# Shaping a minibinder for a Rap1a/Tai immunity protein

The starting design is a helical minibinder of 63 residues, and the calculation cannot place it reliably on its target, a Rap1a/Tai family immunity protein from Rhodobacterales.

Target sequence: MKHLVLATILTSSAGVVSAQSLDGNALWEVCSSTVRSDEAFCSGYVFGVNDGGMYTALAAQQNVEGSSLQETMRAVTDVLGYCTPNTVNSVQMVDVFVAYLKENPELRHIPAQILFTNALTEAFPCE

Starting binder: MSWFLLTLFAIYARKQGGNRKTAKRAFKEVKKALGEDDDDDDDEEFEEALKSMSPETRKAVLS

Computed backbone of the complex, before any changes:
């Protein structure tokens, strides 16, 4: 057991409530709501997780030399776990996520970003 | 122009050696890979992409 690093990681214990991980129950509630602010939160969550994941994967490739465009895009999709066709827009991604939450109530206790990735992987698997 | 295209362009163009000619070619390659049509606006879109970058990123892409 490596005991040395625990105190360093806890520097974020002053974290804000907004840094909490939301689960599928929370996202199901806001994504199935007809209240306009809930609809905006649902869409914004999906956009943020997707864009953040893609940017992080692309940025990790910044110092990798000699990569072709195809190799770079493959490395990104290997990190994401899903491969959306270029014609899939963000609205469709929201619909896929919401359908997954609807069809899988037994999984809603899992963090929402994991459920989003699993939903997209199931709908748009990489070959 | 999407942020994904812009980010992919910046990273890929930097890998291509960092001059204007290769950056423009990289921009066209990225557009094609993402399913966007080649058209007469490519030069204007390339310049717009460069303006959307930070000065540091633009320098890395062009030099």
């Amino acid at each position: 057991m490596k005991h040395l690093v625990l105190a360093t990681i806890l520097t974020s214990s002053a974290g804000v409530v907004s840094a909490q991980s939301l689960d599928g129950n929370a996202l199901w509630e806001v994504c199935s709501s007809t209240v306009r602010s809930d609809e905006a939160f649902c869409s914004g969550y999906v956009f943020g997780v997707n864009d953040g994941g893609m940017y992080t994967a692309l940025a990790a490739q910044q110092n990798v030399e000699g990569s072709s465009l195809q190799e770079t895009m493959r490395a990104v999709t290997d990190v994401l776990g899903y491969c959306t066709p270029n014609t899939v827009n963000s609205v469709q991604m929201v619909d896929v996520f919401v359908a997954y939450l609807k069809e899988n109530p037994e999984l809603r206790h899992i963090p929402a970003q994991i459920l989003f990735t699993n939903a997209l992987t199931e709908a748009f698997p990489c070959e | 122009m999407s942020w994904f295209l812009l980010t992919l362009f910046a990273i890929y163009a930097r890998k291509q050696g960092g001059n204007r000619k290769t950056a423009k070619r990289a921009f066209k390659e990225v557009k094609k890979a993402l399913g966007e049509d080649d058209d007469d606006d490519d030069d204007e879109e390339f310049e717009e992409a460069l303006k959307s970058m930070s000065p540091e990123t633009r320098k890395a892409v062009l030099s």

Every structure and outcome here is computed, and none is measured. Edits always refer to binder residues, and each variant is built on the running best and compared with it.

## Helix 1 and its surroundings

Problem: F4 in helix 1 and S54 in a loop have no established contacts. What do F4->L and S54->P do?

Solution: The variant ranks worse. It also lacks a reliable pose, so contacts cannot explain why.

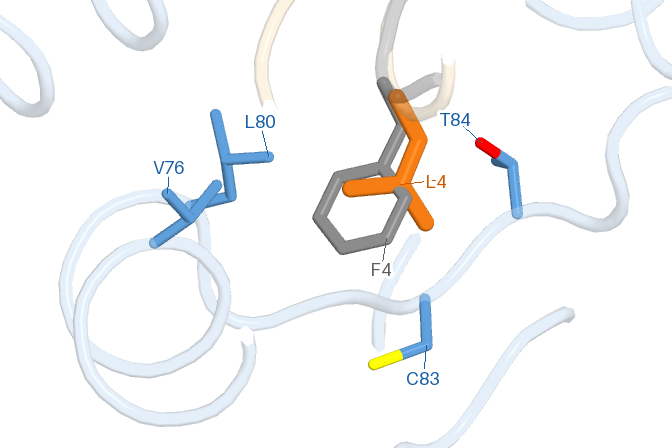
F4->L near target V76, L80 and C83, with the old binder overlaid on the new pose (old side chain gray, new orange, target blue). Throughout, dashed lines are the polar contacts of just the one model drawn; the discussion ignores those that don't recur across predictions.

Problem: What if F4->L comes with L8->I, another helix 1 position without known partners?

Solution: Predicted binding is far stronger, and this becomes the running best. A pose emerges, with L4 against target C83 and I8 against target M73 and V76. Branched, nonpolar side chains plausibly suit this greasy patch, though neither edit is isolated.

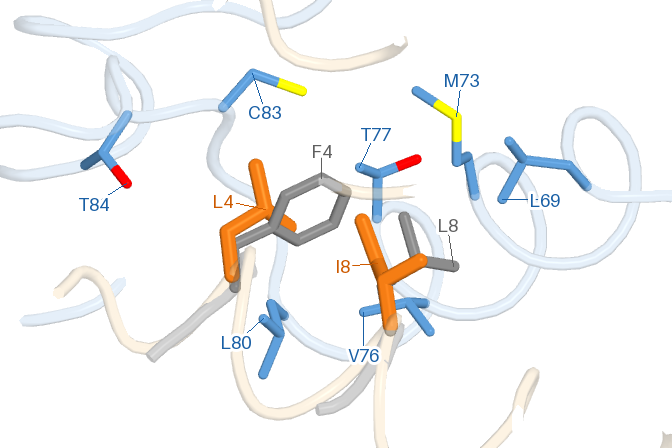
F4->L and L8->I near target M73, V76 and C83, with the old binder overlaid.

Problem: T7 rests on target M54 and V76, while S54's backbone hydrogen-bonds to target Y55. How do T7->V and S54->Q fare?

Solution: They rank far worse, and the pose becomes uncertain. Valine matches threonine's shape, so the missing hydroxyl may matter, but Q54 could equally be responsible.

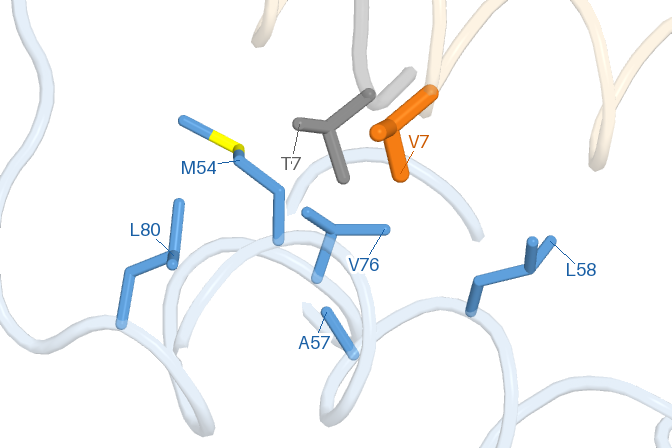
T7->V near target M54, V76 and L80.

Problem: L4 touches target C83, K15 hydrogen-bonds to target Q61 and S67, and loop residue M53 grazes target Y55. What about L4->M, K15->R and M53->Q?

Solution: The calculation strongly disfavors the trio and finds no dependable pose. Any of the edits could be the cause.

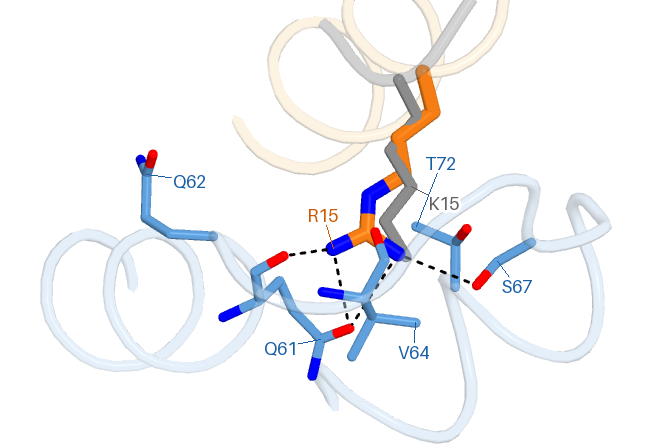
K15->R near target Q61 and S67.

Problem: W3 contacts target F47, N50, D51, M54 and M93 and hydrogen-bonds to target S90. I11 meets target A57, L58, Q61 and T72. What follows from shrinking both, with W3->F and I11->V?

Solution: Predicted binding is stronger, and both edits are kept. F3 lies against target N50, M54 and L80, while V11 retains the old partners and adds target V76. Binder T7, Y12 and K15 gain packing, although S54 loses its hydrogen bond. The smaller side chains may let the helix settle closer.

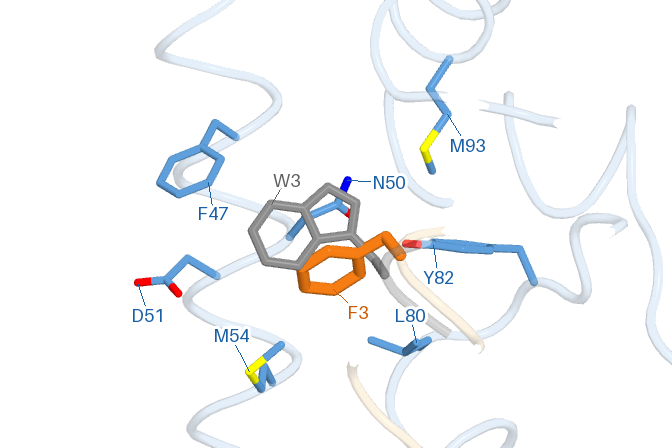
W3->F near target N50, M54 and L80.

## The middle of helix 1 and its flanking helices

Problem: I8 touches target M73 and V76. R14 lies along target L58 and Q62, hydrogen-bonding to the L58 backbone, and T57 in helix 4 meets target M54. What do I8->L, R14->V and T57->I bring?

Solution: The result ranks far worse. L8 trades target V76 for L69 and T72, and V14 keeps only packing on target L58. I57 spreads across target M54, Y55 and L58, which apparently cannot compensate.

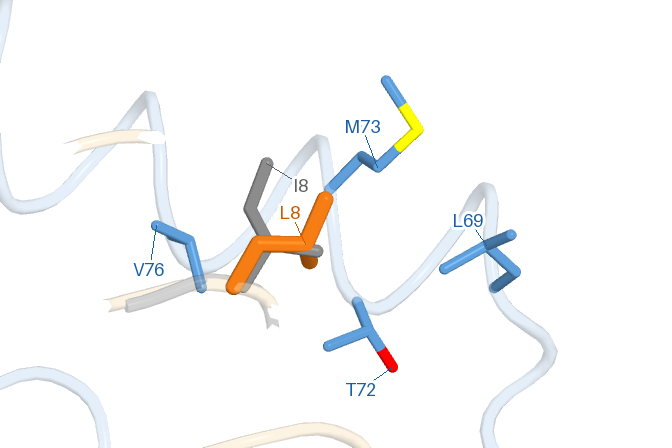
I8->L near target L69, T72, M73 and V76.

Problem: K15 packs and hydrogen-bonds with target Q61 and S67, while V30 in helix 2 brushes target L69. How does K15->R do with V30->D?

Solution: Predicted binding is far weaker, with no reliable pose. Both R15 variants lose their pose, hinting that arginine's broad tip fits poorly, though a charge beside target L69 could also hurt.

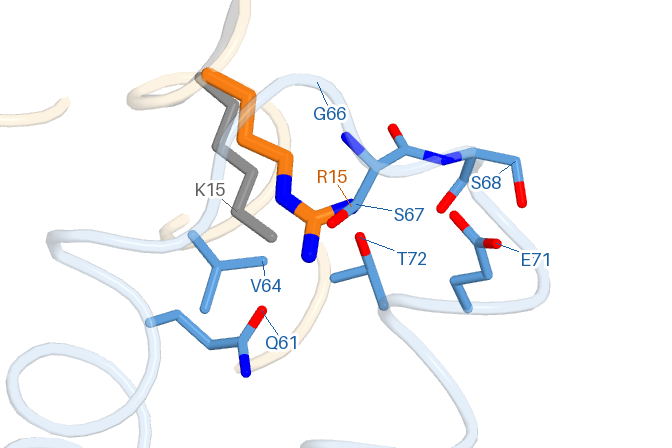
K15->R near target Q61 and S67, overlaid on the earlier pose.

Problem: I8 sits on target M73 and V76, and A33 in helix 2 on target L69. What happens with I8->L and A33->E?

Solution: The pair is disfavored by the calculation. L8 again shifts away from target V76, while E33 holds a charge against the nonpolar target L69. Either could be costly.

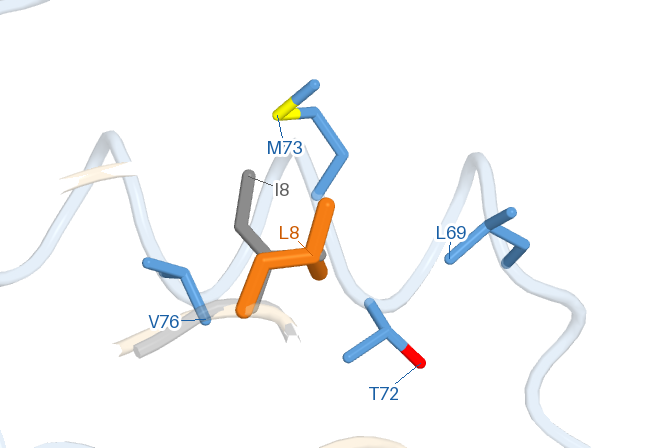
I8->L among target L69, T72, M73 and V76.

## The N-terminal end and the target's C83 loop

Problem: S2 hydrogen-bonds to target N86 through both backbone and side chain, and L4 touches target C83. What comes of S2->T and L4->Y?

Solution: This variant ranks worse. Y4 adds target V76 and a hydrogen bond to target T77, but T2 merely packs on target N86, T87 and V88. Binder L6 also leaves target M54. The lost hydrogen bonds may outweigh the gains.

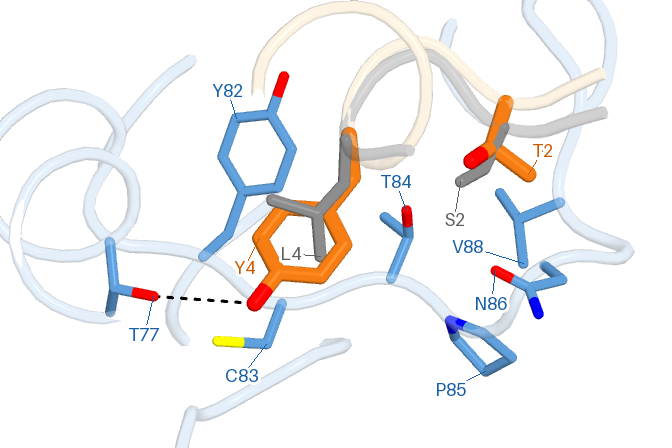
S2->T and L4->Y near target T77, C83 and N86.

Problem: L4 meets target C83, and V11 nestles among target A57, L58, Q61, T72 and V76. What is the effect of L4->F and V11->Y?

Solution: The calculation strongly disfavors them, and the pose is lost. Tyrosine probably crowds valine's site, although F4 may contribute.

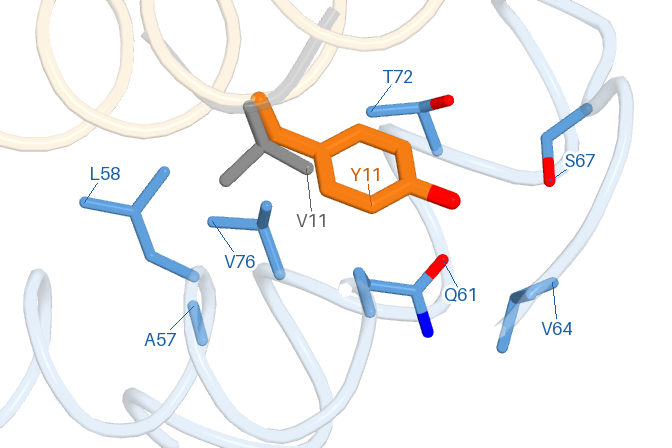
V11->Y near target A57, Q61 and T72, overlaid on the earlier pose.

Problem: L4 rests on target C83, and L34 in helix 2 skims target M73. How do L4->N and L34->I compare?

Solution: Predicted binding is weaker. N4 hydrogen-bonds to target Y82 and T84, I34 grazes target N86, and binder S54 and T57 bond to target D51. However, binder A33 loses target L69 and binder E36 loses target N86. New hydrogen bonds may not repay those losses and the cost of shedding water.

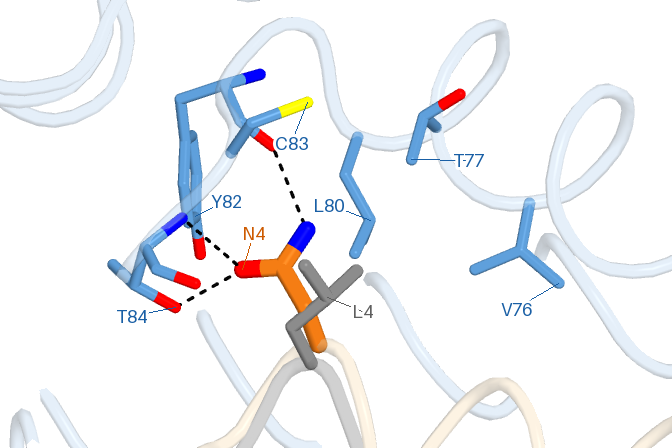
L4->N near target Y82, C83 and T84.

## The binder's loops and the helical core

Problem: Loop residues D37 and S54, and D43 in helix 3, have no steady target partners. What do D37->E, D43->E and S54->P change?

Solution: The variant ranks better and becomes the running best. P54 now packs on target L58, while the glutamates make no lasting contact and binder L6 leaves target M54. Proline might stiffen the loop, but it also appeared in the disfavored first variant, so credit remains uncertain.

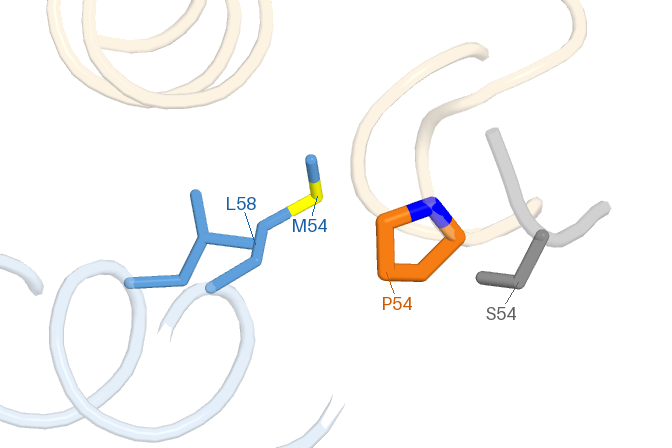
S54->P near target M54 and L58.

Problem: I8 contacts target M73 and V76, and R14 reaches target Q62 and the L58 backbone. What about I8->L and R14->V, leaving T57 alone?

Solution: Predicted binding is weaker. L8 gives up target V76, V14 cannot make arginine's hydrogen bond, and binder P54 loses target L58. Binder K15 gains bonds to the target backbone, seemingly not enough to compensate.

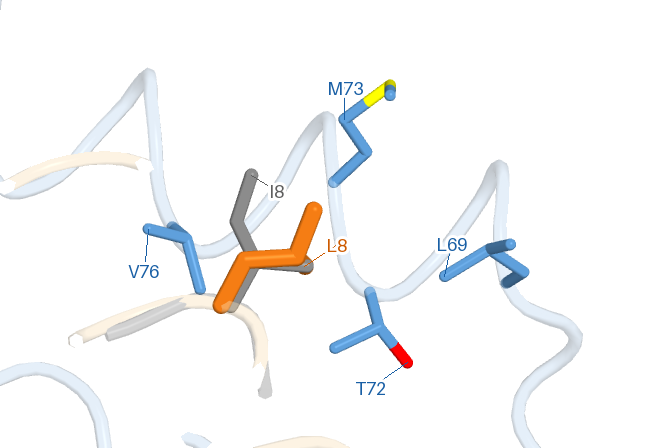
I8->L beside target L69, T72, M73 and V76.

Problem: Loop residue E36 hydrogen-bonds to target N86, and T57 touches target L58. Where do E36->M and T57->I lead?

Solution: The ranking is essentially unchanged, so the running best stays. I57 adds target M54 and Y55, while M36 and binder S2's side chain make no hydrogen bond to target N86. Gains and losses may cancel.

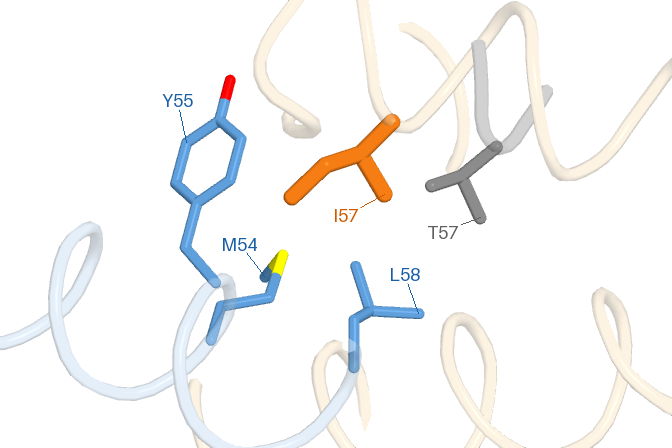
T57->I near target M54, Y55 and L58.

Problem: What if I8->L, at the contact with target M73 and V76, joins E36->M and T57->I?

Solution: Now the design ranks worse. Since the other edits were neutral together, this points to I8->L. Leucine again favors target L69 and T72 over V76, suggesting that isoleucine's branch near the backbone fits better.

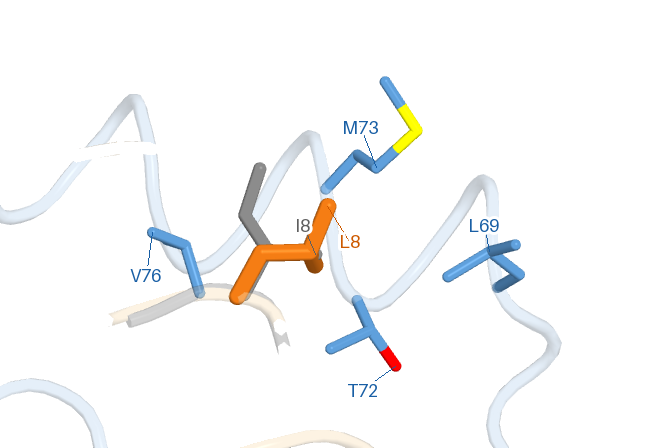
I8->L near target L69, T72, M73 and V76.

## Contacts around target L69 and L80

Problem: V11 sits between target L58 and V76, and Y12 covers target L69 and T72. How do V11->A and Y12->K fare?

Solution: Predicted binding is far weaker, and no trustworthy pose remains. Alanine may leave a gap, while lysine replaces an aromatic face with a flexible, charged chain.

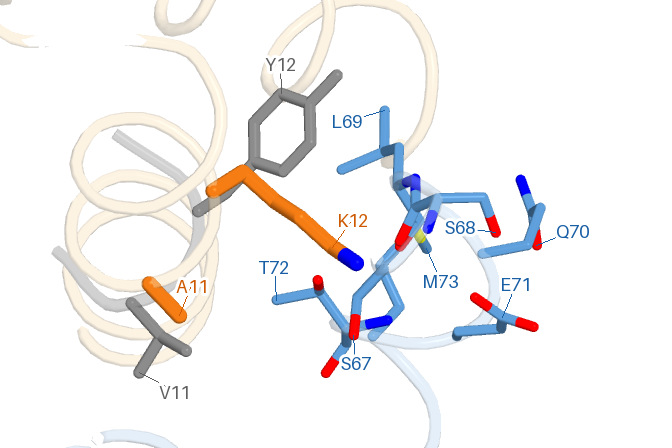
V11->A and Y12->K near target L69 and T72, overlaid on the earlier pose.

Problem: M1 brushes target N86, F3 meets target N50, M54 and L80, and A33 touches target L69 and M73. What do M1->L, F3->L and A33->F do?

Solution: They rank far worse, leaving the placement uncertain. Losing the ring at position 3 or crowding position 33 could explain it.

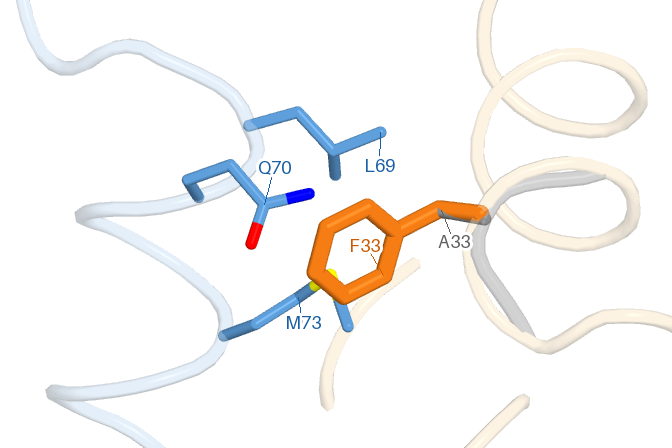
A33->F near target L69 and M73, overlaid on the earlier pose.

## What the target wants

The overall best carries W3->F, F4->L, L8->I, I11->V, D37->E, D43->E and S54->P. It ranks far better than the start, with a confidently predicted interface.

Best binder: MSFLLLTIFAVYARKQGGNRKTAKRAFKEVKKALGEEDDDDDEEEFEEALKSMPPETRKAVLS

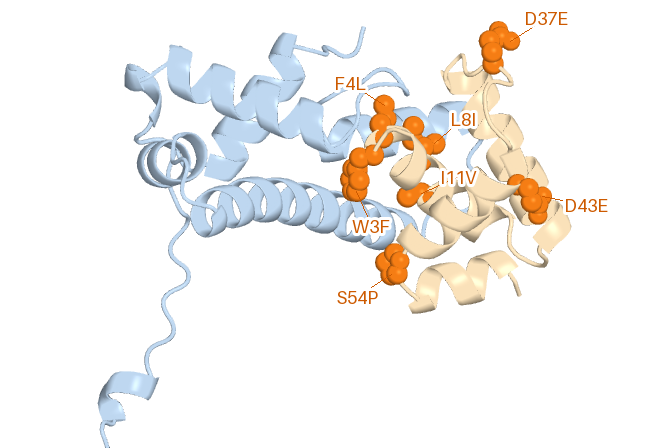
The final complex, with the target pale blue, the binder pale orange and changed side chains as orange spheres.

The predictions favor an interface carried by helix 1. Its core has aromatic F3 on target M54 and L80, L4 on target C83, compact T7 and V11 near target V76, and Y12 over target L69 and T72. The clearest single preference is isoleucine over leucine at position 8.

Polar binder residues secure the edges: S2 and E36 bond to target N86, R14 to the target L58 backbone, and K15 to target Q61 and S67. Small A33 fits against target L69 and M73, while P54 and T57 rest on target L58.

The predictions discourage a ring or alanine at position 11, arginine at 15, valine at 14, and bulk or charge at 33, though each came with other edits. Extra contacts alone do not reliably improve predicted binding.